# Fitting a nanobody to the strands of a Vibrio thioesterase

The target, acyl-coenzyme A thioesterase THEM4 from Vibrio, poses a problem of mixed chemistry. Its site, mostly β-strand, sets hydrophobic side chains among acidic and basic ones, so a binder must cover greasy surface without leaving charges unpaired. All structures and binding effects here are computed; none is measured.

Target sequence: MFIHTPINHQQCAVCCQPFFNSHSVIQFRVMSDGGVLGEIVATEKVQGYQGVMQGGAISALHDTAMTHCLFSRNVCAMTAQLNVRFIKPVPLHTLIQVEAHCVKSKRGLYVLQSSIFINGQCYSTAEAKFMEHRCTA

Starting nanobody: DVQLQESGGGLVQAGGSLRLSCAASGSVDDFWLMGWWRQAPGKEREFVARITNVGAIRLADSVKGRFTISIDSAENTLALQMNRLKPEDTAVYYCFALDDEEYWGQGTQVTVSS

The two are predicted to dock like this:
Amino acid sequence: MFIHTPINHQQCAVCCQPFFNSHSVIQFRVMSDGGVLGEIVATEKVQGYQGVMQGGAISALHDTAMTHCLFSRNVCAMTAQLNVRFIKPVPLHTLIQVEAHCVKSKRGLYVLQSSIFINGQCYSTAEAKFMEHRCTA
Amino acid sequence: DVQLQESGGGLVQAGGSLRLSCAASGSVDDFWLMGWWRQAPGKEREFVARITNVGAIRLADSVKGRFTISIDSAENTLALQMNRLKPEDTAVYYCFALDDEEYWGQGTQVTVSS
């Protein structure tokens, strides 16, 4: 089941418009373990150094995956802290999978983790804290 | 420095089972993820299974329903239970762990005869 964005998020540059390439909008689906999976091919639109994805775009991919994990639970939240590790350069023109899971939640604070894979190998990880806010605002 | 040591490989007939174990010098609970990869002669190393520090499991399509990955925190090991083995499962199996760096074991041979 694909995850739909809430009303106050429908103008998102990353997940509601082509961002990582010029032709597709990234979509997320719920996995059997309660996490979410997104797939996308990055192009020169988000290139940093020659042939590789720009670090800020990698960070945006992590953030949108974790945000959609919260959407799948009917939670709207703002990113309060994002820690990204860049393990290997992420090549362009390759199918990228990003997975995100909620690690814990308490009193409107959510801690999530995200991992980026290509062919089963992990290229980047992230952990983030999100603060709940209203979906209608 | 993290060291990984695989055990449990061997020769088995098609349809049989094997259980691989991977001992780690650090705590298995401290890695972002651990997993198993395999390499058959003349082929590239390929993904088999992984488990993350939040318990999220992913298996390669070729082993779904036959293989199970788990972490035993009490024994400080990663395990791969391999059931209904096929000749195409023949390979060297490598334990893998990730924190800020990647760590690989030396590998253990699994041979499945017809």

Numbering is sequential along each chain, not an antibody scheme.

Initially, the nanobody's CDR1 lays Trp32 on target Gln113, Thr125 and Ala126, with a hydrogen bond to Ser115, and Leu33 on Phe117 and Cys122. Framework Trp37 and Phe47 cover target Gly120. In CDR2, Arg50 and Arg58 pair with target Glu99, while CDR3 meets Arg85, Ile87 and Lys88. Each mutant builds on the best design so far and is compared with it.

## CDR3 and CDR2, from Lys88 to His101

The first mutant combines L98Y and E102Q, and predicted binding is much weaker. Binder Leu98 packs on target Ile87 and Cys122, and Glu102 forms a salt bridge with Lys88. Glutamine lacks the charge for that bridge, but no reliable pose emerges to show which change matters.

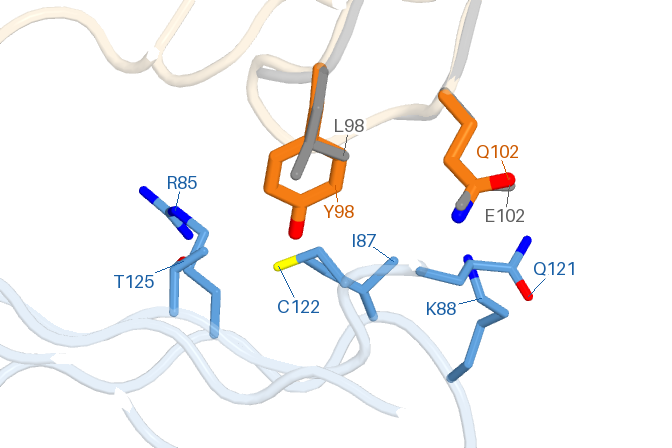
L98Y and E102Q overlaid on the earlier pose near target Ile87, Lys88 and Cys122, with old side chains gray, new ones orange and target residues blue. Only one of the repeated predictions is pictured each time, with dashes for its possible hydrogen bonds; some don't hold up in repeat predictions, and the text doesn't count them.

V54L with D100S also brings a large predicted loss. Beforehand, binder Val54 rests on target His101 and Asp100 pairs with Arg85. The mutant cannot be placed confidently, and the old contacts do not settle why.

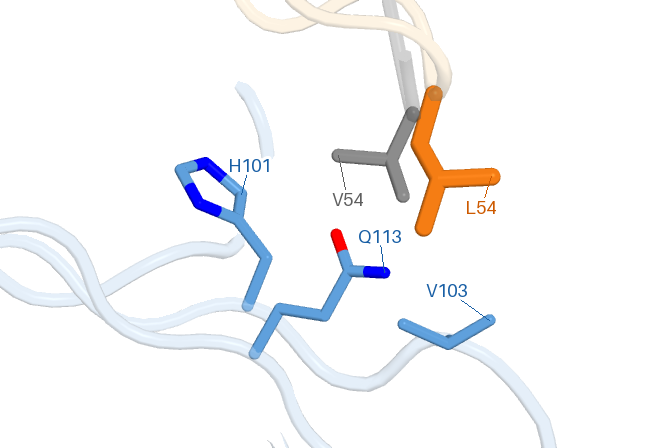
V54L overlaid on the earlier pose, beside target His101, Val103 and Gln113.

With T52N and D100S, predicted binding is improved. Binder Thr52 has no steady contact, whereas Asn52 hydrogen-bonds to target His101, whose ring suits a polar partner. Ser100 only grazes Arg85, so that salt bridge appears dispensable. Both changes are kept.

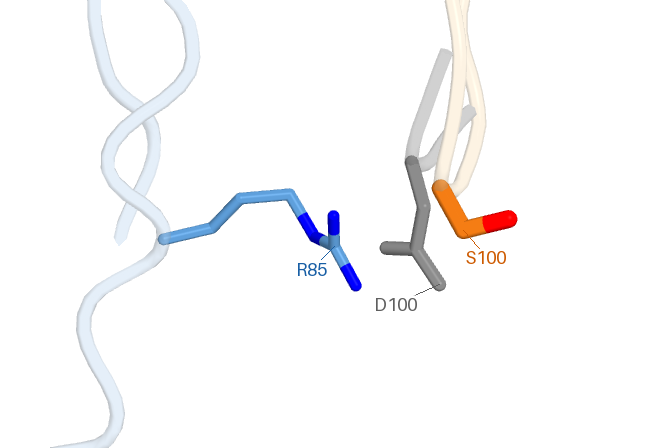
D100S beside target Arg85.

R58G plus E102D is expected to hurt badly, and yields no dependable pose. Glycine forfeits binder Arg58's salt bridges to target Asp33 and Glu99. Aspartate keeps the charge of Glu102 but may fall short of Lys88.

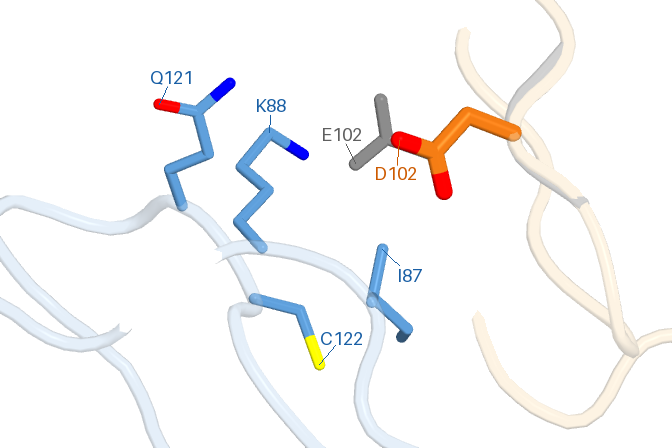
E102D overlaid on the earlier pose, near target Ile87 and Lys88.

## CDR2 and CDR1 around Glu99 and Phe117

The modelled interface deteriorates sharply with R50Y and V54D. Binder Arg50 both pairs with target Glu99 and packs on Phe117; tyrosine cannot supply the charge. Asp54 would bring a carboxylate to where valine touches His101 and hydrophobic Val103. Either could explain the absence of a settled pose.

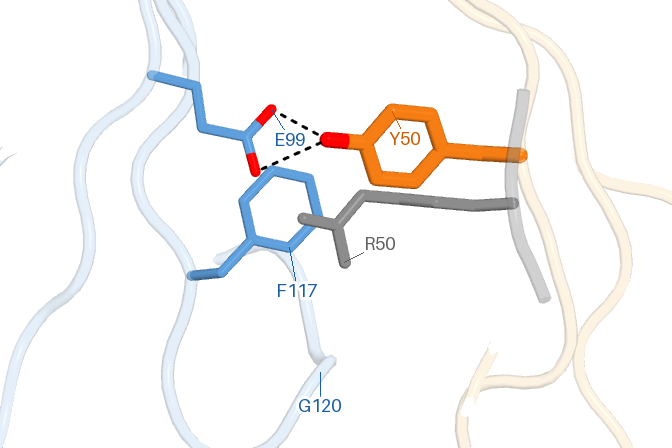
R50Y with target Glu99, Phe117 and Gly120.

For L33F, V54I and S100D together, predicted binding is reduced. Binder Phe33 adds target Cys122 to its Phe117 contact, Asp100 restores the Arg85 salt bridge, and Ile54 keeps His101 but loses Val103. Despite further new contacts, binder Trp32 loses its hydrogen bond to Ser115, Ala56 leaves His101 and Leu98 leaves Cys122. The added bulk may displace neighbours.

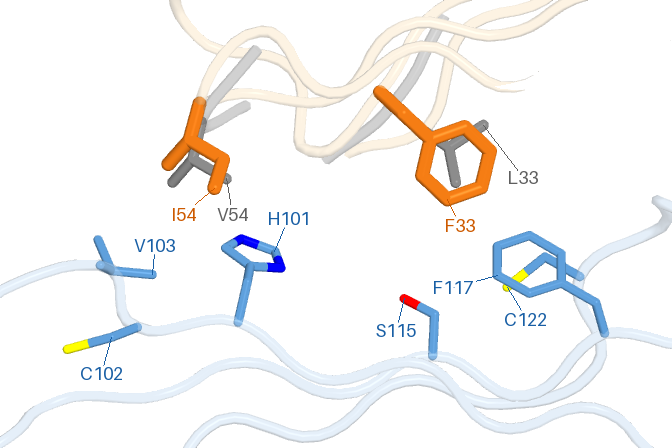
V54I and L33F with target His101, Val103, Phe117 and Cys122.

## Contacts at His101, Ile87 and Arg85

Combining N52V with L98I gives a steep predicted loss and no trustworthy pose. Valine cannot make binder Asn52's hydrogen bond to target His101, and isoleucine, branching nearer the backbone, may fit Ile87 and Cys122 less well than leucine.

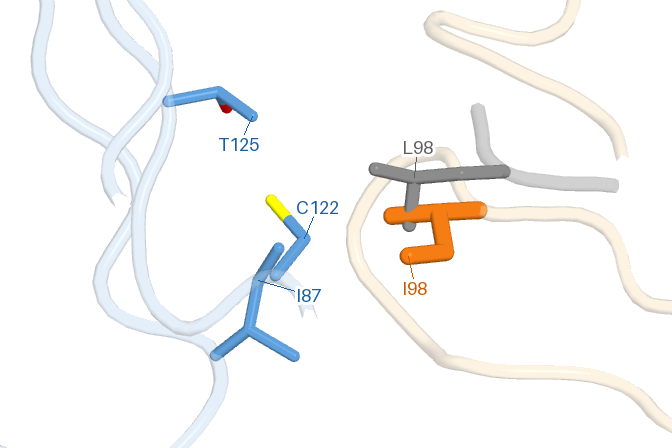
L98I among target Ile87, Cys122 and Thr125.

L98Y with D99E leaves predicted binding essentially unchanged. Binder Tyr98 keeps target Ile87, trades Cys122 for Thr125 and hydrogen-bonds to Arg85, while Glu99 loses the aspartate's faint touch on Arg85. Neither is kept. Since tyrosine can fit here, suspicion for the first mutant shifts toward E102Q.

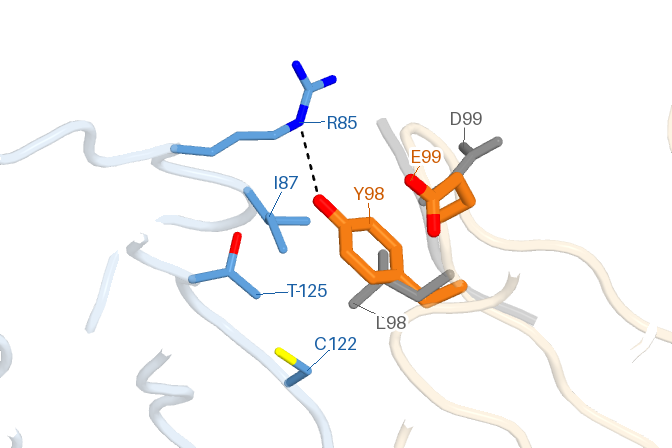
L98Y and D99E with target Arg85, Ile87, Cys122 and Thr125.

I57S and E101G produce a predicted gain, and both are carried forward. Binder Ser57 just brushes target Asp33, as isoleucine did, and Gly101 grazes Arg85 where glutamate had no steady partner. Elsewhere, binder Asn53 gains a hydrogen bond to His101 and the Asp99 backbone one to Arg85, though Val54 leaves Val103 and Ala56 leaves His101. The benefit may be indirect, perhaps from glycine letting CDR3 settle.

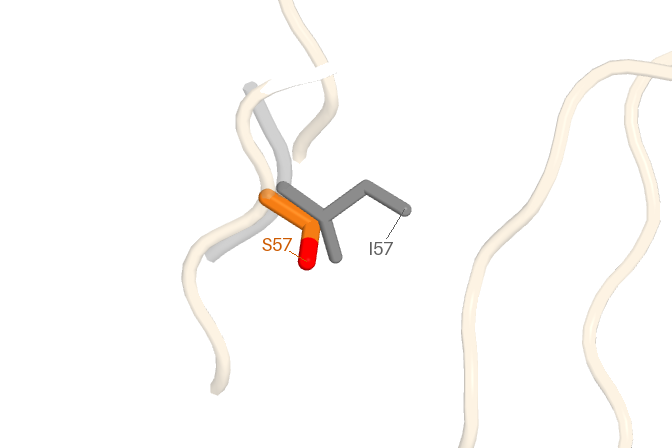
I57S, with no target residue close enough to draw.

## CDR1 and the flanking loops

Predicted binding falls far with L33F, V54Y and E102H. Rings replace the binder's aliphatic contacts with target Phe117 and His101, and largely neutral histidine replaces the partner of Lys88. Without a credible pose, crowding and lost charge cannot be separated.

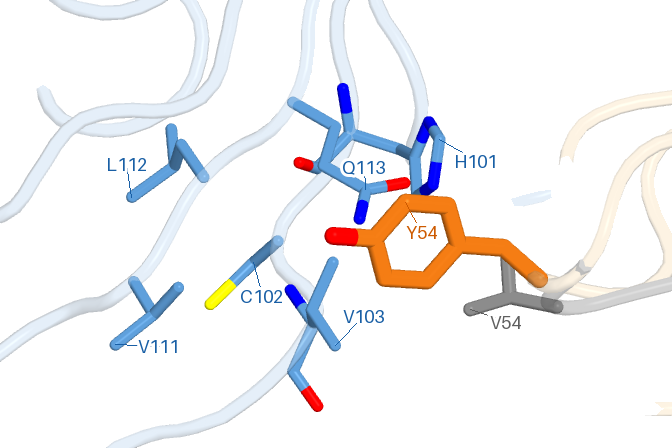
V54Y overlaid on the earlier pose, near target His101, Val103 and Gln113.

V28L and D30G make no appreciable difference to predicted binding and are dropped. Neither CDR1 position contacts the target steadily, before or after.

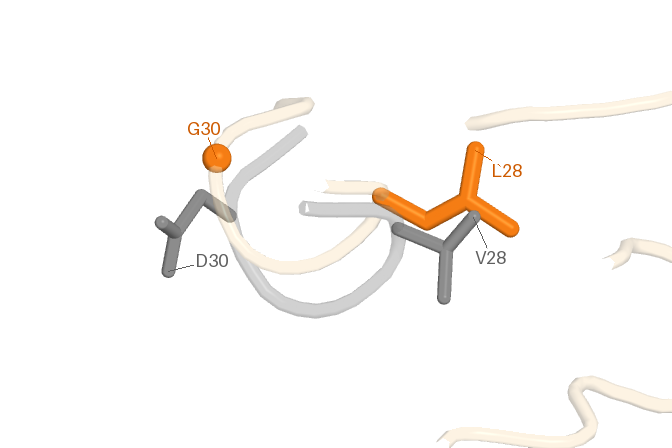
V28L and D30G, with no target residue close enough to draw.

S100Y with E102R makes predicted binding far weaker, and the pose becomes uncertain. Binder Ser100 bonds to target Arg85 through its backbone, which tyrosine could in principle do too. Arg102 is the likelier problem, since it would face Lys88 with a like charge.

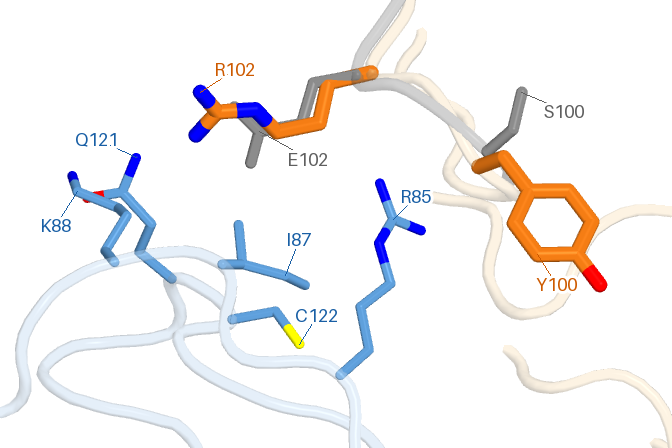
S100Y and E102R near target Arg85, Ile87 and Lys88.

## CDR2 at His101 and Gln113, CDR1 at Phe117

A large predicted loss follows N52Q and N53E. Binder Asn52 hydrogen-bonds to target His101, and Asn53 to His101 and Gln113. Their replacements merely skim the surface, and binder Ala56 loses target Asp33. The longer side chains probably misplace their polar ends.

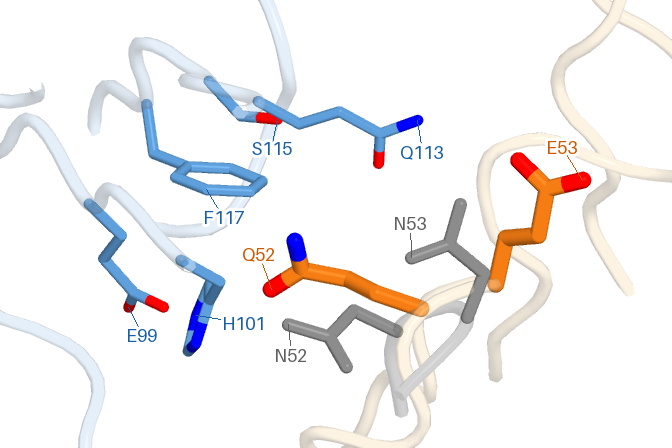
N52Q and N53E with target Glu99, His101, Gln113, Ser115 and Phe117.

The modelled interface improves with M34L, V54L and D99K, and all are kept. Binder Leu54 extends valine's His101 contact to target Val103 and Gln113. Position 34 still has no steady contact, and Lys99 retains the backbone bond to Arg85. Binder Leu33 regains Cys122 and Ala56 regains His101, while Trp32 loses Ala126 and Asn53 its His101 bond. Leucine's reach plausibly helps, but V54L also features in an earlier predicted loss, so context seems to matter.

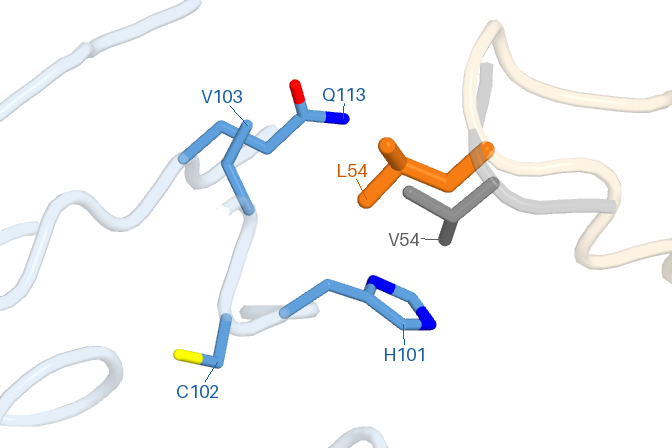
V54L against target His101, Val103 and Gln113.

L33F and E102H together reduce predicted binding heavily, leaving no convincing pose. They replace binder Leu33, packed on target Phe117 and Cys122, and remove the Lys88 salt bridge. Phe33 holds a pose in an earlier mutant that retains Glu102, which points tentatively to the histidine.

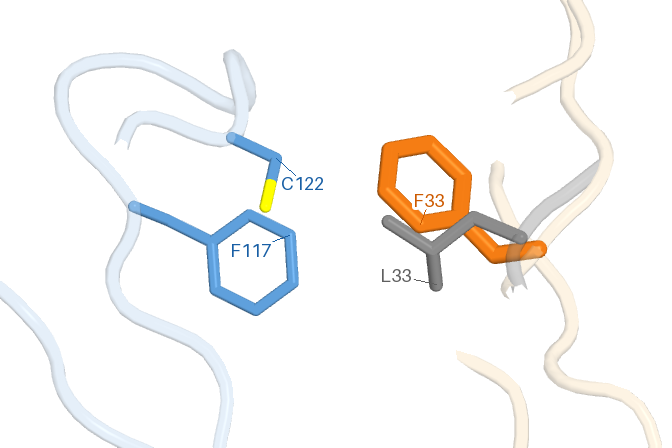
L33F overlaid on the earlier pose, beside target Phe117 and Cys122.

## The whole interface

The best design overall carries M34L, T52N, V54L, I57S, D99K, D100S and E101G. Its predicted binding is far stronger than the starting nanobody's, with a confidently modelled interface.

Final nanobody: DVQLQESGGGLVQAGGSLRLSCAASGSVDDFWLLGWWRQAPGKEREFVARINNLGASRLADSVKGRFTISIDSAENTLALQMNRLKPEDTAVYYCFALKSGEYWGQGTQVTVSS

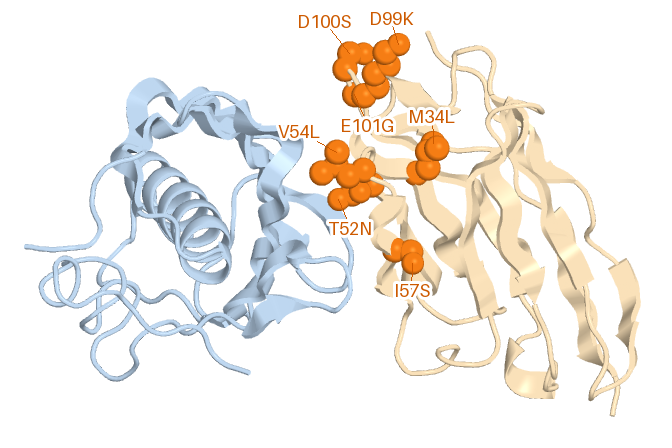
The final complex, target pale blue and binder pale orange, with changed side chains as orange spheres.

The predictions favor a hydrophobic centre: binder Trp32 on target Gln113 and Thr125, Leu33 on Phe117 and Cys122, Leu98 on Ile87 and Cys122, and Trp37 and Phe47 over Gly120. Around it they favor arginines at 50 and 58 for the target's acidic patch, and glutamate at 102 for Lys88. Near target His101 and Gln113, they prefer asparagines at 52 and 53 and leucine at 54, although Asn52 has no steady contact in the final model. Target Arg85 appears content with backbone hydrogen bonds from binder positions 99 and 100.

The changes to avoid are replacing Glu102 or either arginine, phenylalanine at 33, longer side chains at 52 and 53, and aspartate or tyrosine at 54. Each accompanies a predicted loss, though always alongside another change.